# Designing a minibinder against a DinB-like domain-containing protein

The target is a bacterial DinB-like domain-containing protein.

Target sequence: MHSDRDADRAELLERLRRFPDRVANLVEDLSVETLRKAGCGGQWGAVEILAYLRDFDAETLQRLERILTEDEPEISEFDPDLMAIERGYAREDPFEALAAFRELRQDLVHRLSQLGEEQWQRTARHPEFGRVTLAELIERLAQYDQDAYQRLRDVLL

Starting binder sequence: MITARELYIIYKKLKPIIFKILSKIVEENGLDDEEARELASEALIALYRIYQEALAEVRKEEEEAQ

A model of the two together, with the target as the first chain:
């Protein structure tokens, strides 16, 4: 119960660390006007996806702090569609959103890299998934990254 | 009796169905991006309102069942 899990954690963190660069590669040569165009049916354009990535990382940092300091905290729902409406994601500067996302992701990965296995196994109560470990939440973050990346490709290509 | 967790899962699964419907409406009526986003926002707010009303009833029933 040691080296294989350490290697898995390191690989997970490296994928998370590289993700903002993958996003930047999709968008860096595009105009703000292009990044603000809506998806089909009024779905998110790139600007909403970028603002979502920023705010979900901010949420993940808050969840991490609670999981490390509280005993099995109850995680509130994170509704990105309502957040996008309330905060006006469609009208943000997409490159400012991307820059903030890069900074928050860098902080998140740094903090995760300092954790021991006992901390990775700490739990929370998730409204959809029930009892989950920190490790499971971070694995889902990596999945959400891939989903967001695909949404970016779909709306831009 | 539906639980709060089950209600939340249903709420999340309804969103993609709504967007499929909205996509047809936007195309059929030639709505621009601002109009399409406004329609989507109205639909999502209505769904959330209904979800919150249902959640309040579920929580009330769970308390009474104790």
């Amino acid at each position: 119960m040691h080296s294989d899990r350490d290697a898995d954690r390191a690989e997970l963190l490296e994928r998370l660390r590289r993700f903002p660069d993958r996003v930047a590669n999709l968008v860096e040569d595009l105009s703000v006007e292009t990044l603000r165009k809506a998806g089909c049916g009024g779905q998110w354009g790139a600007v909403e996806i970028l603002a979502y990535l920023r705010d979900f990382d901010a949420e993940t940092l808050q969840r991490l702090e609670r999981i490390l300091t509280e005993d099995e905290p109850e995680i509130s729902e994170f509704d990105p569609d309502l957040m996008a409406i309330e905060r006006g994601y469609a009208r943000e500067d997409p490159f400012e959103a991307l820059a903030a996302f890069r900074e928050l992701r860098q902080d998140l990965v740094h903090r995760l890299s300092q954790l021991g296995e006992e901390q990775w196994q700490r739990t929370a109560r998730h409204p959809e998934f029930g009892r989950v470990t920190l490790a499971e939440l971070i694995e889902r973050l990596a999945q959400y990254d891939q989903d967001a990346y695909q949404r970016l490709r779909d709306v831009l290509l | 009796m539906i639980t709060a967790r089950e209600l939340y899962i249903i709420y999340k699964k309804l969103k993609p169905i709504i967007f499929k419907i909205l996509s047809k409406i936007v195309e059929e009526n030639g709505l621009d991006d601002e109009e399409a986003r406004e329609l989507a926002s109205e639909a999502l707010i209505a769904l959330y309102r209904i979800y919150q009303e249902a959640l309040a009833e579920v929580r009330k029933e769970e308390e009474e069942a104790q």

All structures here, and all verdicts on whether binding rises, falls or holds, are computed rather than measured.

## The target's glycine-rich loop and its neighbours

Does p.Phe19Ile + p.Asp33Asn disrupt association with the target? In the starting design, our first reference, binder Phe19 rests against target Gln43, and binder Asp33 hydrogen-bonds to the backbone of target Ala38.

Yes, predicted association is severely disrupted. The candidate cannot be placed reliably on the target, so no contacts show which substitution is responsible.

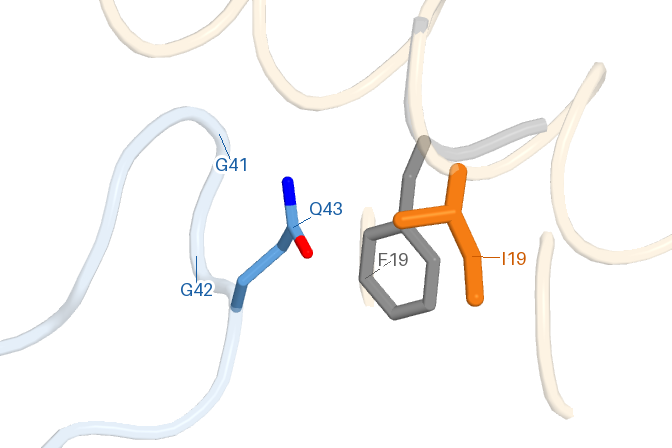
Here p.Phe19Ile is laid onto the reference pose, with the old side chain gray, the new one orange, and target Gly41, Gly42 and Gln43 blue. In every panel, a dashed line is a polar contact in that particular model; the text follows the consensus of the predictions, so the two can differ.

Could p.Asp33Asn + p.Leu55Lys cost the binder some of its grip? Binder Asp33 contacts target Ala38, while binder Leu55 has no steady partner.

No, the modelled grip stays about as before, and the reference stands. Asn33 bonds to the backbone of target Gly41 and Lys55 forms a salt bridge with target Glu77, but binder Phe19 and Val26 lose their packing. Gains and losses may cancel.

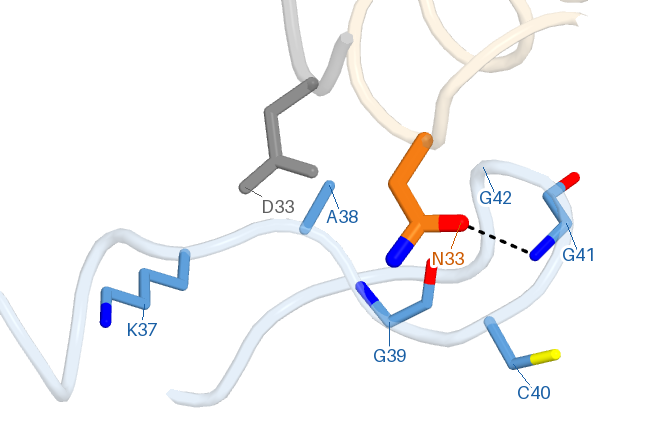
The substitution p.Asp33Asn is shown beside the target loop from Lys37 to Gly42.

True or false: p.Arg37Lys + p.Tyr51Glu strengthens binding. Binder Arg37 forms a salt bridge with target Glu48, bonds to the backbone of target Arg36 and leans on target Ala38 and Ala90. Binder Tyr51 hydrogen-bonds to target Glu77.

False; predicted binding is far weaker, with no dependable pose. Lysine keeps the charge but may not reproduce arginine's branched hydrogen bonding, and Glu51 could repel target Glu77.

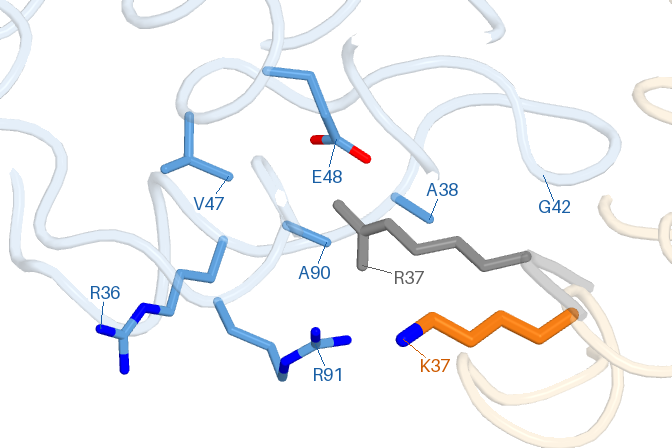
An overlay on the reference pose shows p.Arg37Lys with target Arg36, Ala38, Glu48 and Ala90.

Is complex formation favoured or disfavoured by p.Met1His + p.Asp33Asn + p.Arg37Lys? Binder Met1 makes no lasting contact, whereas Asp33 and Arg37 both meet target Ala38.

It is strongly disfavoured in the prediction, and no convincing complex emerges. Binder Tyr51 is intact this time, which casts more suspicion on losing Arg37 without isolating it.

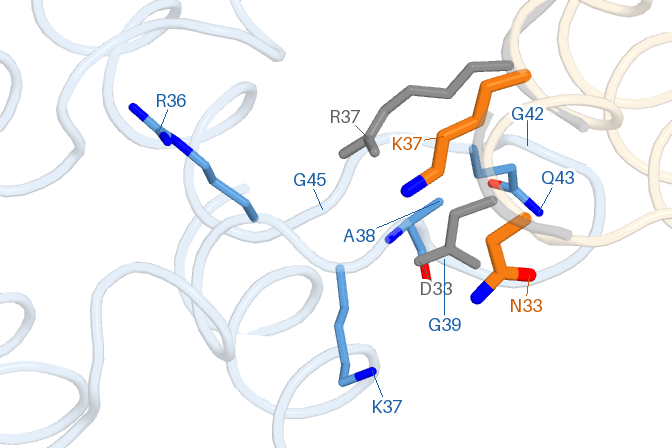
Both p.Arg37Lys and p.Asp33Asn are laid onto the reference pose near target Arg36, Ala38 and Gly42.

Does p.Ala36Ser + p.Arg37Tyr + p.Ser41Met disrupt association? Binder Ala36 grazes target Gly41 and Gly42, binder Arg37 pairs with target Glu48, and binder Ser41 touches target Ile85.

Yes, computed association falls sharply, leaving the binder's position uncertain. Tyrosine cannot supply the salt bridge, and the larger side chains at binder positions 36 and 41 may add crowding. The starting design remains the reference.

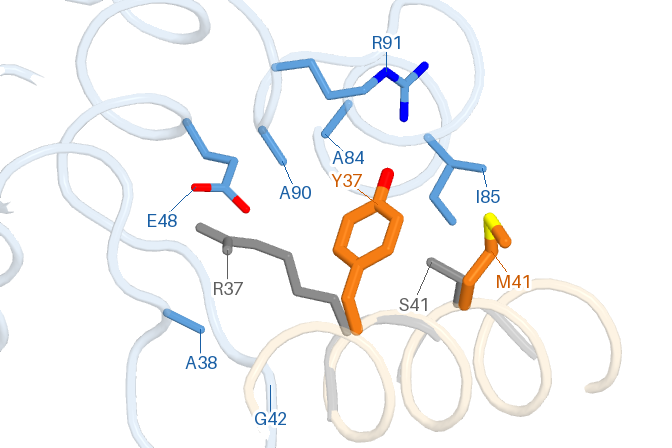
The reference pose frames p.Arg37Tyr and p.Ser41Met with target Glu48, Ile85 and Ala90.

## Across the binder's two helices

Could p.Arg5Gln + p.Asp33Tyr + p.Leu44Val loosen the grip? Binder Arg5 contacts target Glu128 and Phe129, Asp33 bonds to target Ala38, and Leu44 lies against target Asp81 and Ile85.

No, the predicted grip tightens, and this candidate becomes the reference. Gln5 keeps a hydrogen bond to the backbone of target Glu128, Tyr33 covers target Cys40 and Gly41, and Val44 adds target Leu82. Binder Glu34 now bonds to the backbone of target Ala38. A flat ring plausibly suits the exposed backbone around a glycine, although the three substitutions share the credit.

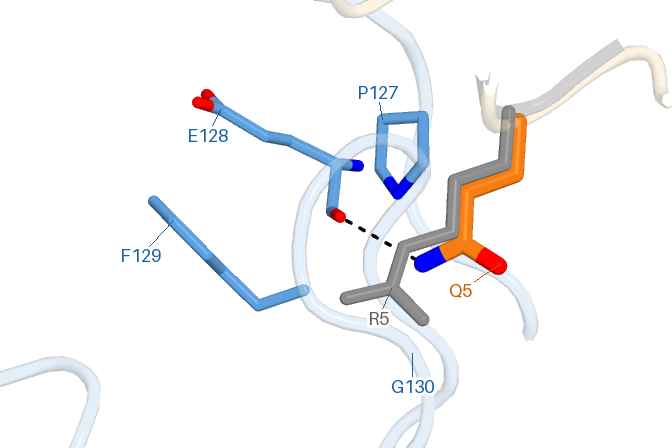
The substitution p.Arg5Gln appears beside target Pro127, Glu128, Phe129 and Gly130.

True or false: p.Glu27His + p.Val44Asn strengthens binding. Binder Glu27 bonds to the backbone of target Gly41, and binder Val44 nestles among target Asp81, Leu82 and Ile85.

False; binding is expected to be much weaker, and no trustworthy pose is found. A polar amide probably fits poorly against leucine and isoleucine, though losing the Glu27 bond could also matter.

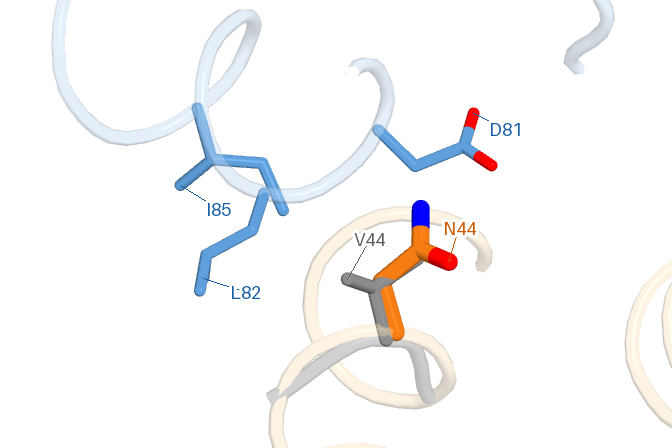
Target Asp81, Leu82 and Ile85 are drawn with p.Val44Asn.

Is complex formation favoured or disfavoured by p.Arg37Leu + p.Tyr51Asp? Binder Arg37 still pairs with target Glu48, and Tyr51 both touches and bonds to target Glu77.

It is heavily disfavoured in the model, which yields no clear arrangement. Leucine's side chain offers neither charge nor hydrogen bonds, and aspartate would bring a negative charge towards target Glu77. Either could explain the loss.

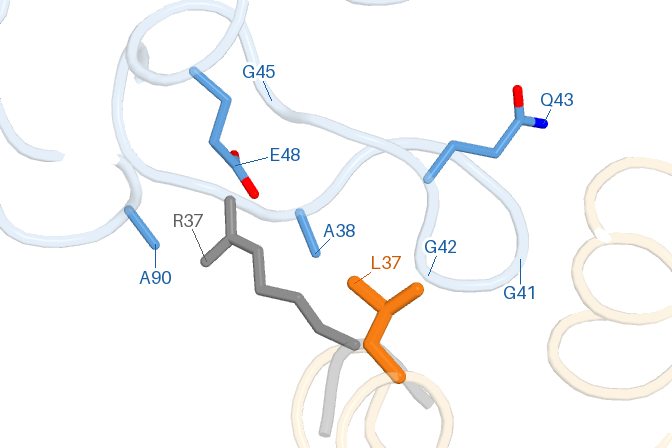
Laid onto the reference pose, p.Arg37Leu appears with target Ala38, Glu48 and Ala90.

Does p.Tyr8Phe + p.Lys15Glu + p.Glu34Thr disrupt association? Binder Tyr8 lies against target Glu77, Pro127 and Glu128, Lys15 forms salt bridges with target Asp79 and Asp81, and Glu34 bonds to target Ala38.

Yes, modelled association suffers greatly, and the new contacts cannot be assigned. Reversing a charge beside two aspartates is the likeliest cause on chemical grounds, but the other substitutions may contribute.

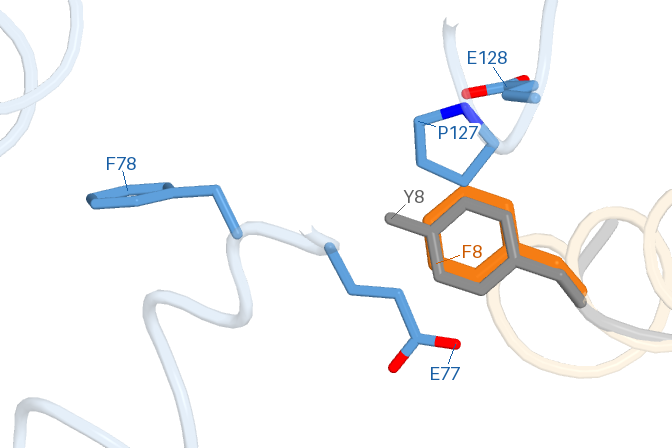
An overlay on the reference pose shows p.Tyr8Phe with target Glu77, Phe78, Pro127 and Glu128.

Could p.Ile9Gln + p.Glu27Met + p.Arg37Ser cost the binder some grip? Binder Ile9 touches target Glu128, Glu27 bonds to target Gly41, and Arg37 links target Arg36 and Glu48.

Yes, the computed grip loosens drastically, without a settled pose. Serine is presumably too short, as well as uncharged, to stand in for arginine. Every replacement of Arg37 has fared badly, though always alongside other substitutions.

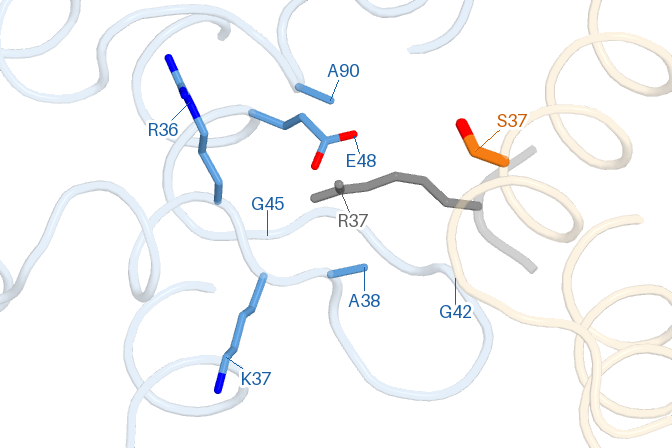
The substitution p.Arg37Ser is shown with target Arg36, Ala38, Glu48 and Ala90.

True or false: p.Gln5Glu + p.Lys12Arg + p.Phe19Trp strengthens binding. Binder Gln5 bonds to the backbone of target Glu128, binder Lys12 pairs with its side chain, and Phe19 now rests on target Asp81.

False; predicted binding drops steeply, and the reference is unchanged. Arg12 keeps the salt bridge and Trp19 shifts to target Gln43, but Glu5 loses the hydrogen bond and only brushes target Pro127. Binder Val44 and Tyr51 also lose some packing. Repulsion between Glu5 and target Glu128 is a plausible cause, as is tryptophan's bulk.

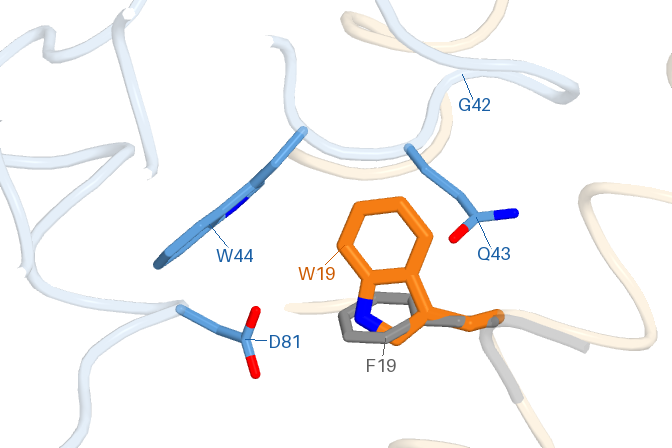
Target Gly42, Gln43, Trp44 and Asp81 accompany p.Phe19Trp.

## Around target Gly41 and Leu82

Is complex formation favoured or disfavoured by p.Ala40Ile + p.Tyr48His? Binder Ala40 has no consistent contact, and binder Tyr48 sits against target Leu82.

The prediction favours it, and both substitutions join the reference. Ile40 reaches target Gly42, His48 stays against target Leu82, and binder Ser23 gains a bond to the backbone of target Gly41. Isoleucine may fill a gap that alanine leaves, though its effect is not separated from histidine's.

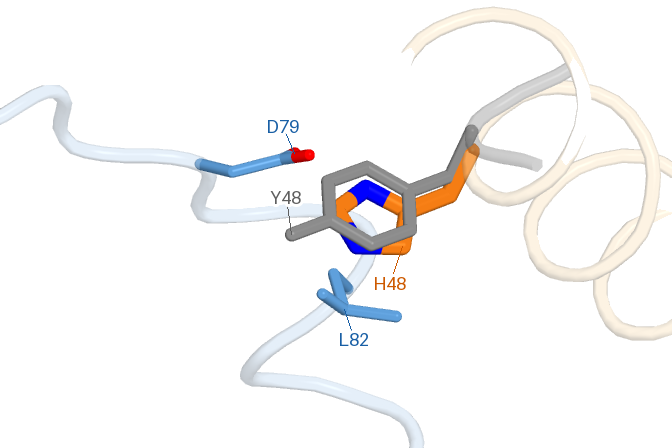
The substitution p.Tyr48His appears with target Asp79 and Leu82.

Does p.Ser23Thr + p.Ile45Leu disrupt association? Binder Ser23 touches and bonds to target Gly41, while binder Ile45 meets target Ile85.

No, predicted association is essentially unaffected, so the reference stays. Thr23 keeps the packing without the hydrogen bond, and Leu45 still meets target Ile85. That bond appears dispensable here, perhaps because similar side chains preserve the fit.

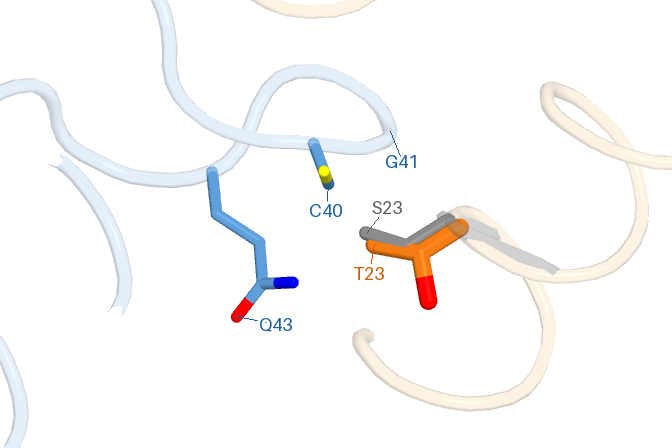
Target Cys40, Gly41 and Gln43 are drawn beside p.Ser23Thr.

Could p.Glu27Ile + p.Ala36Gly weaken the grip? Binder Glu27 bonds to the backbone of target Gly41, and binder Ala36 just skims target Gly41 and Gly42.

No, the modelled grip tightens, making this candidate the reference. Ile27 trades the hydrogen bond for packing against target Cys40 and Gly41, Gly36 still only skims the loop, and binder Ile40 adds target Gln43. Nonpolar cover may suit this loop better than a carboxylate, while removing alanine's methyl group may give it room.

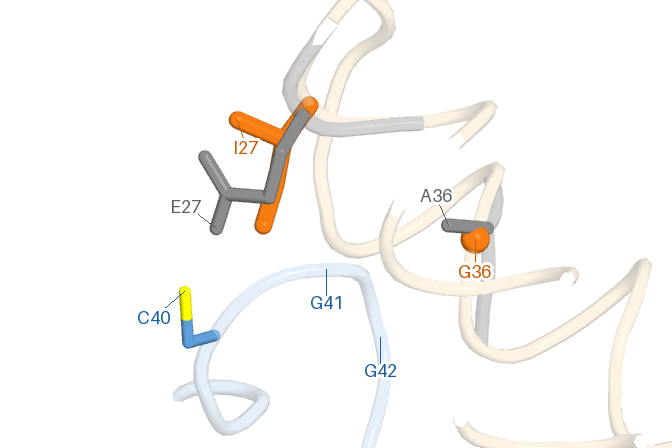
Both p.Glu27Ile and p.Ala36Gly are shown with target Cys40, Gly41 and Gly42.

True or false: p.Ile21Thr + p.Tyr33Asn + p.Glu42Ala strengthens binding. Of these binder residues, only Tyr33 steadily touches the target, at Cys40 and Gly41.

False; computed binding gets weaker. None of the new residues holds a contact, and binder Glu34 loses its bond to target Ala38. Hydrogen bonds gained by binder Asp32, His48 and Gln52 apparently do not make up for the missing ring and lost contacts.

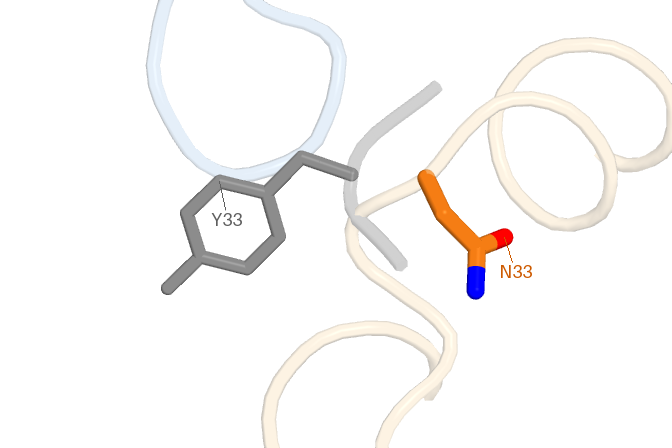
With the old binder laid onto the new pose, p.Tyr33Asn has no target residue near enough to draw.

Is complex formation favoured or disfavoured by p.Phe19Ile + p.Glu34Asp? Binder Phe19 leans on target Asp81, and Glu34 bonds to the backbone of target Ala38.

Neither; predicted formation is about the same, and the reference is kept. Ile19 moves to target Gln43 and the shorter Asp34 scarcely reaches target Ala38. A new bond from binder Ser23 to target Gln43 may compensate.

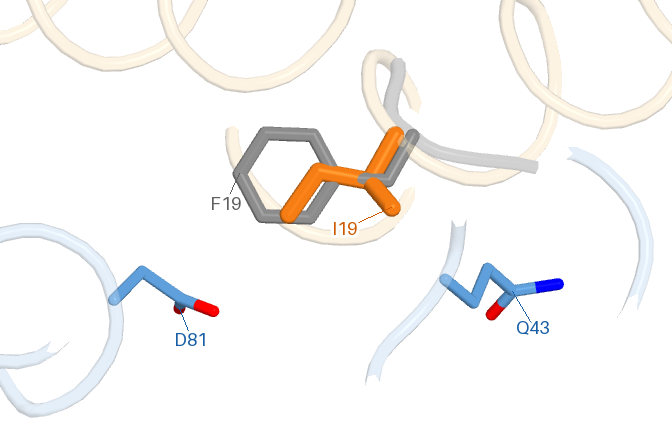
The substitution p.Phe19Ile is drawn with target Gln43 and Asp81.

Does p.Lys20Asp + p.Tyr33Asn disrupt association? Binder Lys20 has no regular partner, while Tyr33 covers target Cys40 and Gly41.

Yes, association is predicted to weaken. Neither new residue engages the target steadily, and binder Asp32 again gains a backbone bond as Glu34 loses one. The repeated pattern points towards the shared loss of tyrosine.

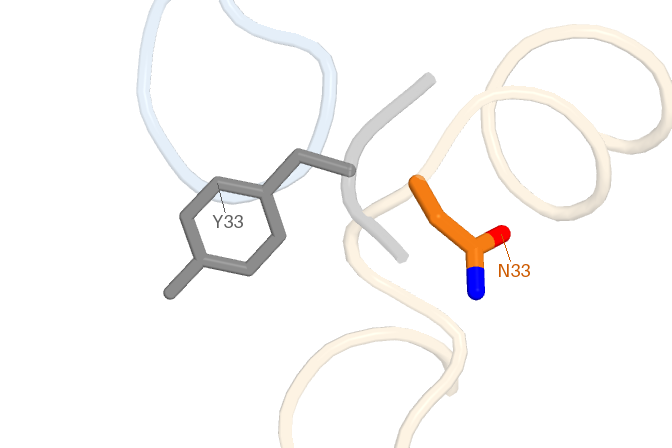
Here p.Tyr33Asn appears with the old binder superimposed on the new pose and no target residue within drawing range.

Could p.Phe19Ile + p.Tyr33Asn + p.Leu55Lys cost the binder some grip? Binder Phe19 touches target Asp81, Tyr33 lies over target Cys40 and Gly41, and Leu55 hardly reaches target Glu77.

No, the expected grip stays much as before, and the reference is kept. Ile19 only grazes target Asp81, but Asn33 now touches target Cys40 and bonds to the backbone of target Gly41, while Lys55 pairs with target Glu77. These contacts may offset the missing ring. Ile19 and Asn33 fare very badly together in the starting design, so their effect seems to depend on the surrounding sequence.

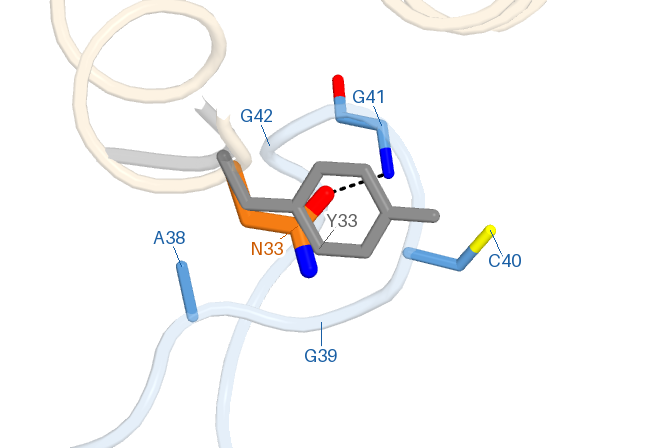
The target loop from Ala38 to Gly42, including Cys40 and Gly41, is drawn beside p.Tyr33Asn.

## The whole interface

The best design is the reference established by p.Glu27Ile + p.Ala36Gly. It carries p.Arg5Gln + p.Glu27Ile + p.Asp33Tyr + p.Ala36Gly + p.Ala40Ile + p.Leu44Val + p.Tyr48His, has a confidently modelled interface, and is predicted to bind far better than the start.

Its sequence: MITAQELYIIYKKLKPIIFKILSKIVIENGLDYEEGRELISEAVIALHRIYQEALAEVRKEEEEAQ

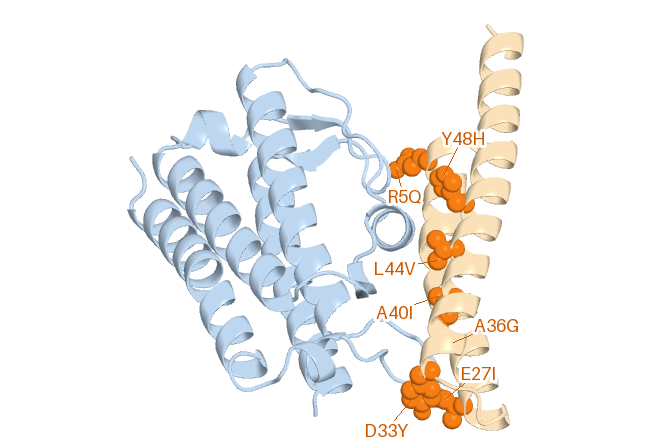
The final complex shows the target in pale blue and the binder in pale orange, with side chains that differ from the start as orange spheres.

The predictions favour a binder that covers the target's loop from Cys40 to Gln43 with nonpolar or aromatic side chains, here Ile27, Tyr33 and Ile40, with a small residue at position 36. Binder Val44 and Ile45 supply hydrophobic contact to the target's Leu82 and Ile85 patch, flanked by binder His48.

They also favour positive or hydrogen-bonding partners for the target's acids: binder Arg37 for Glu48, Lys15 for Asp79 and Asp81, Tyr11 for Asp79, Lys12 and Gln5 for Glu128, and Tyr51 for Glu77.

They argue against replacing binder Arg37, placing acids at binder positions 5, 15 or 51, putting asparagine at 44, or removing Tyr33 without compensating contacts. Because every candidate combines substitutions, each of these preferences remains an inference.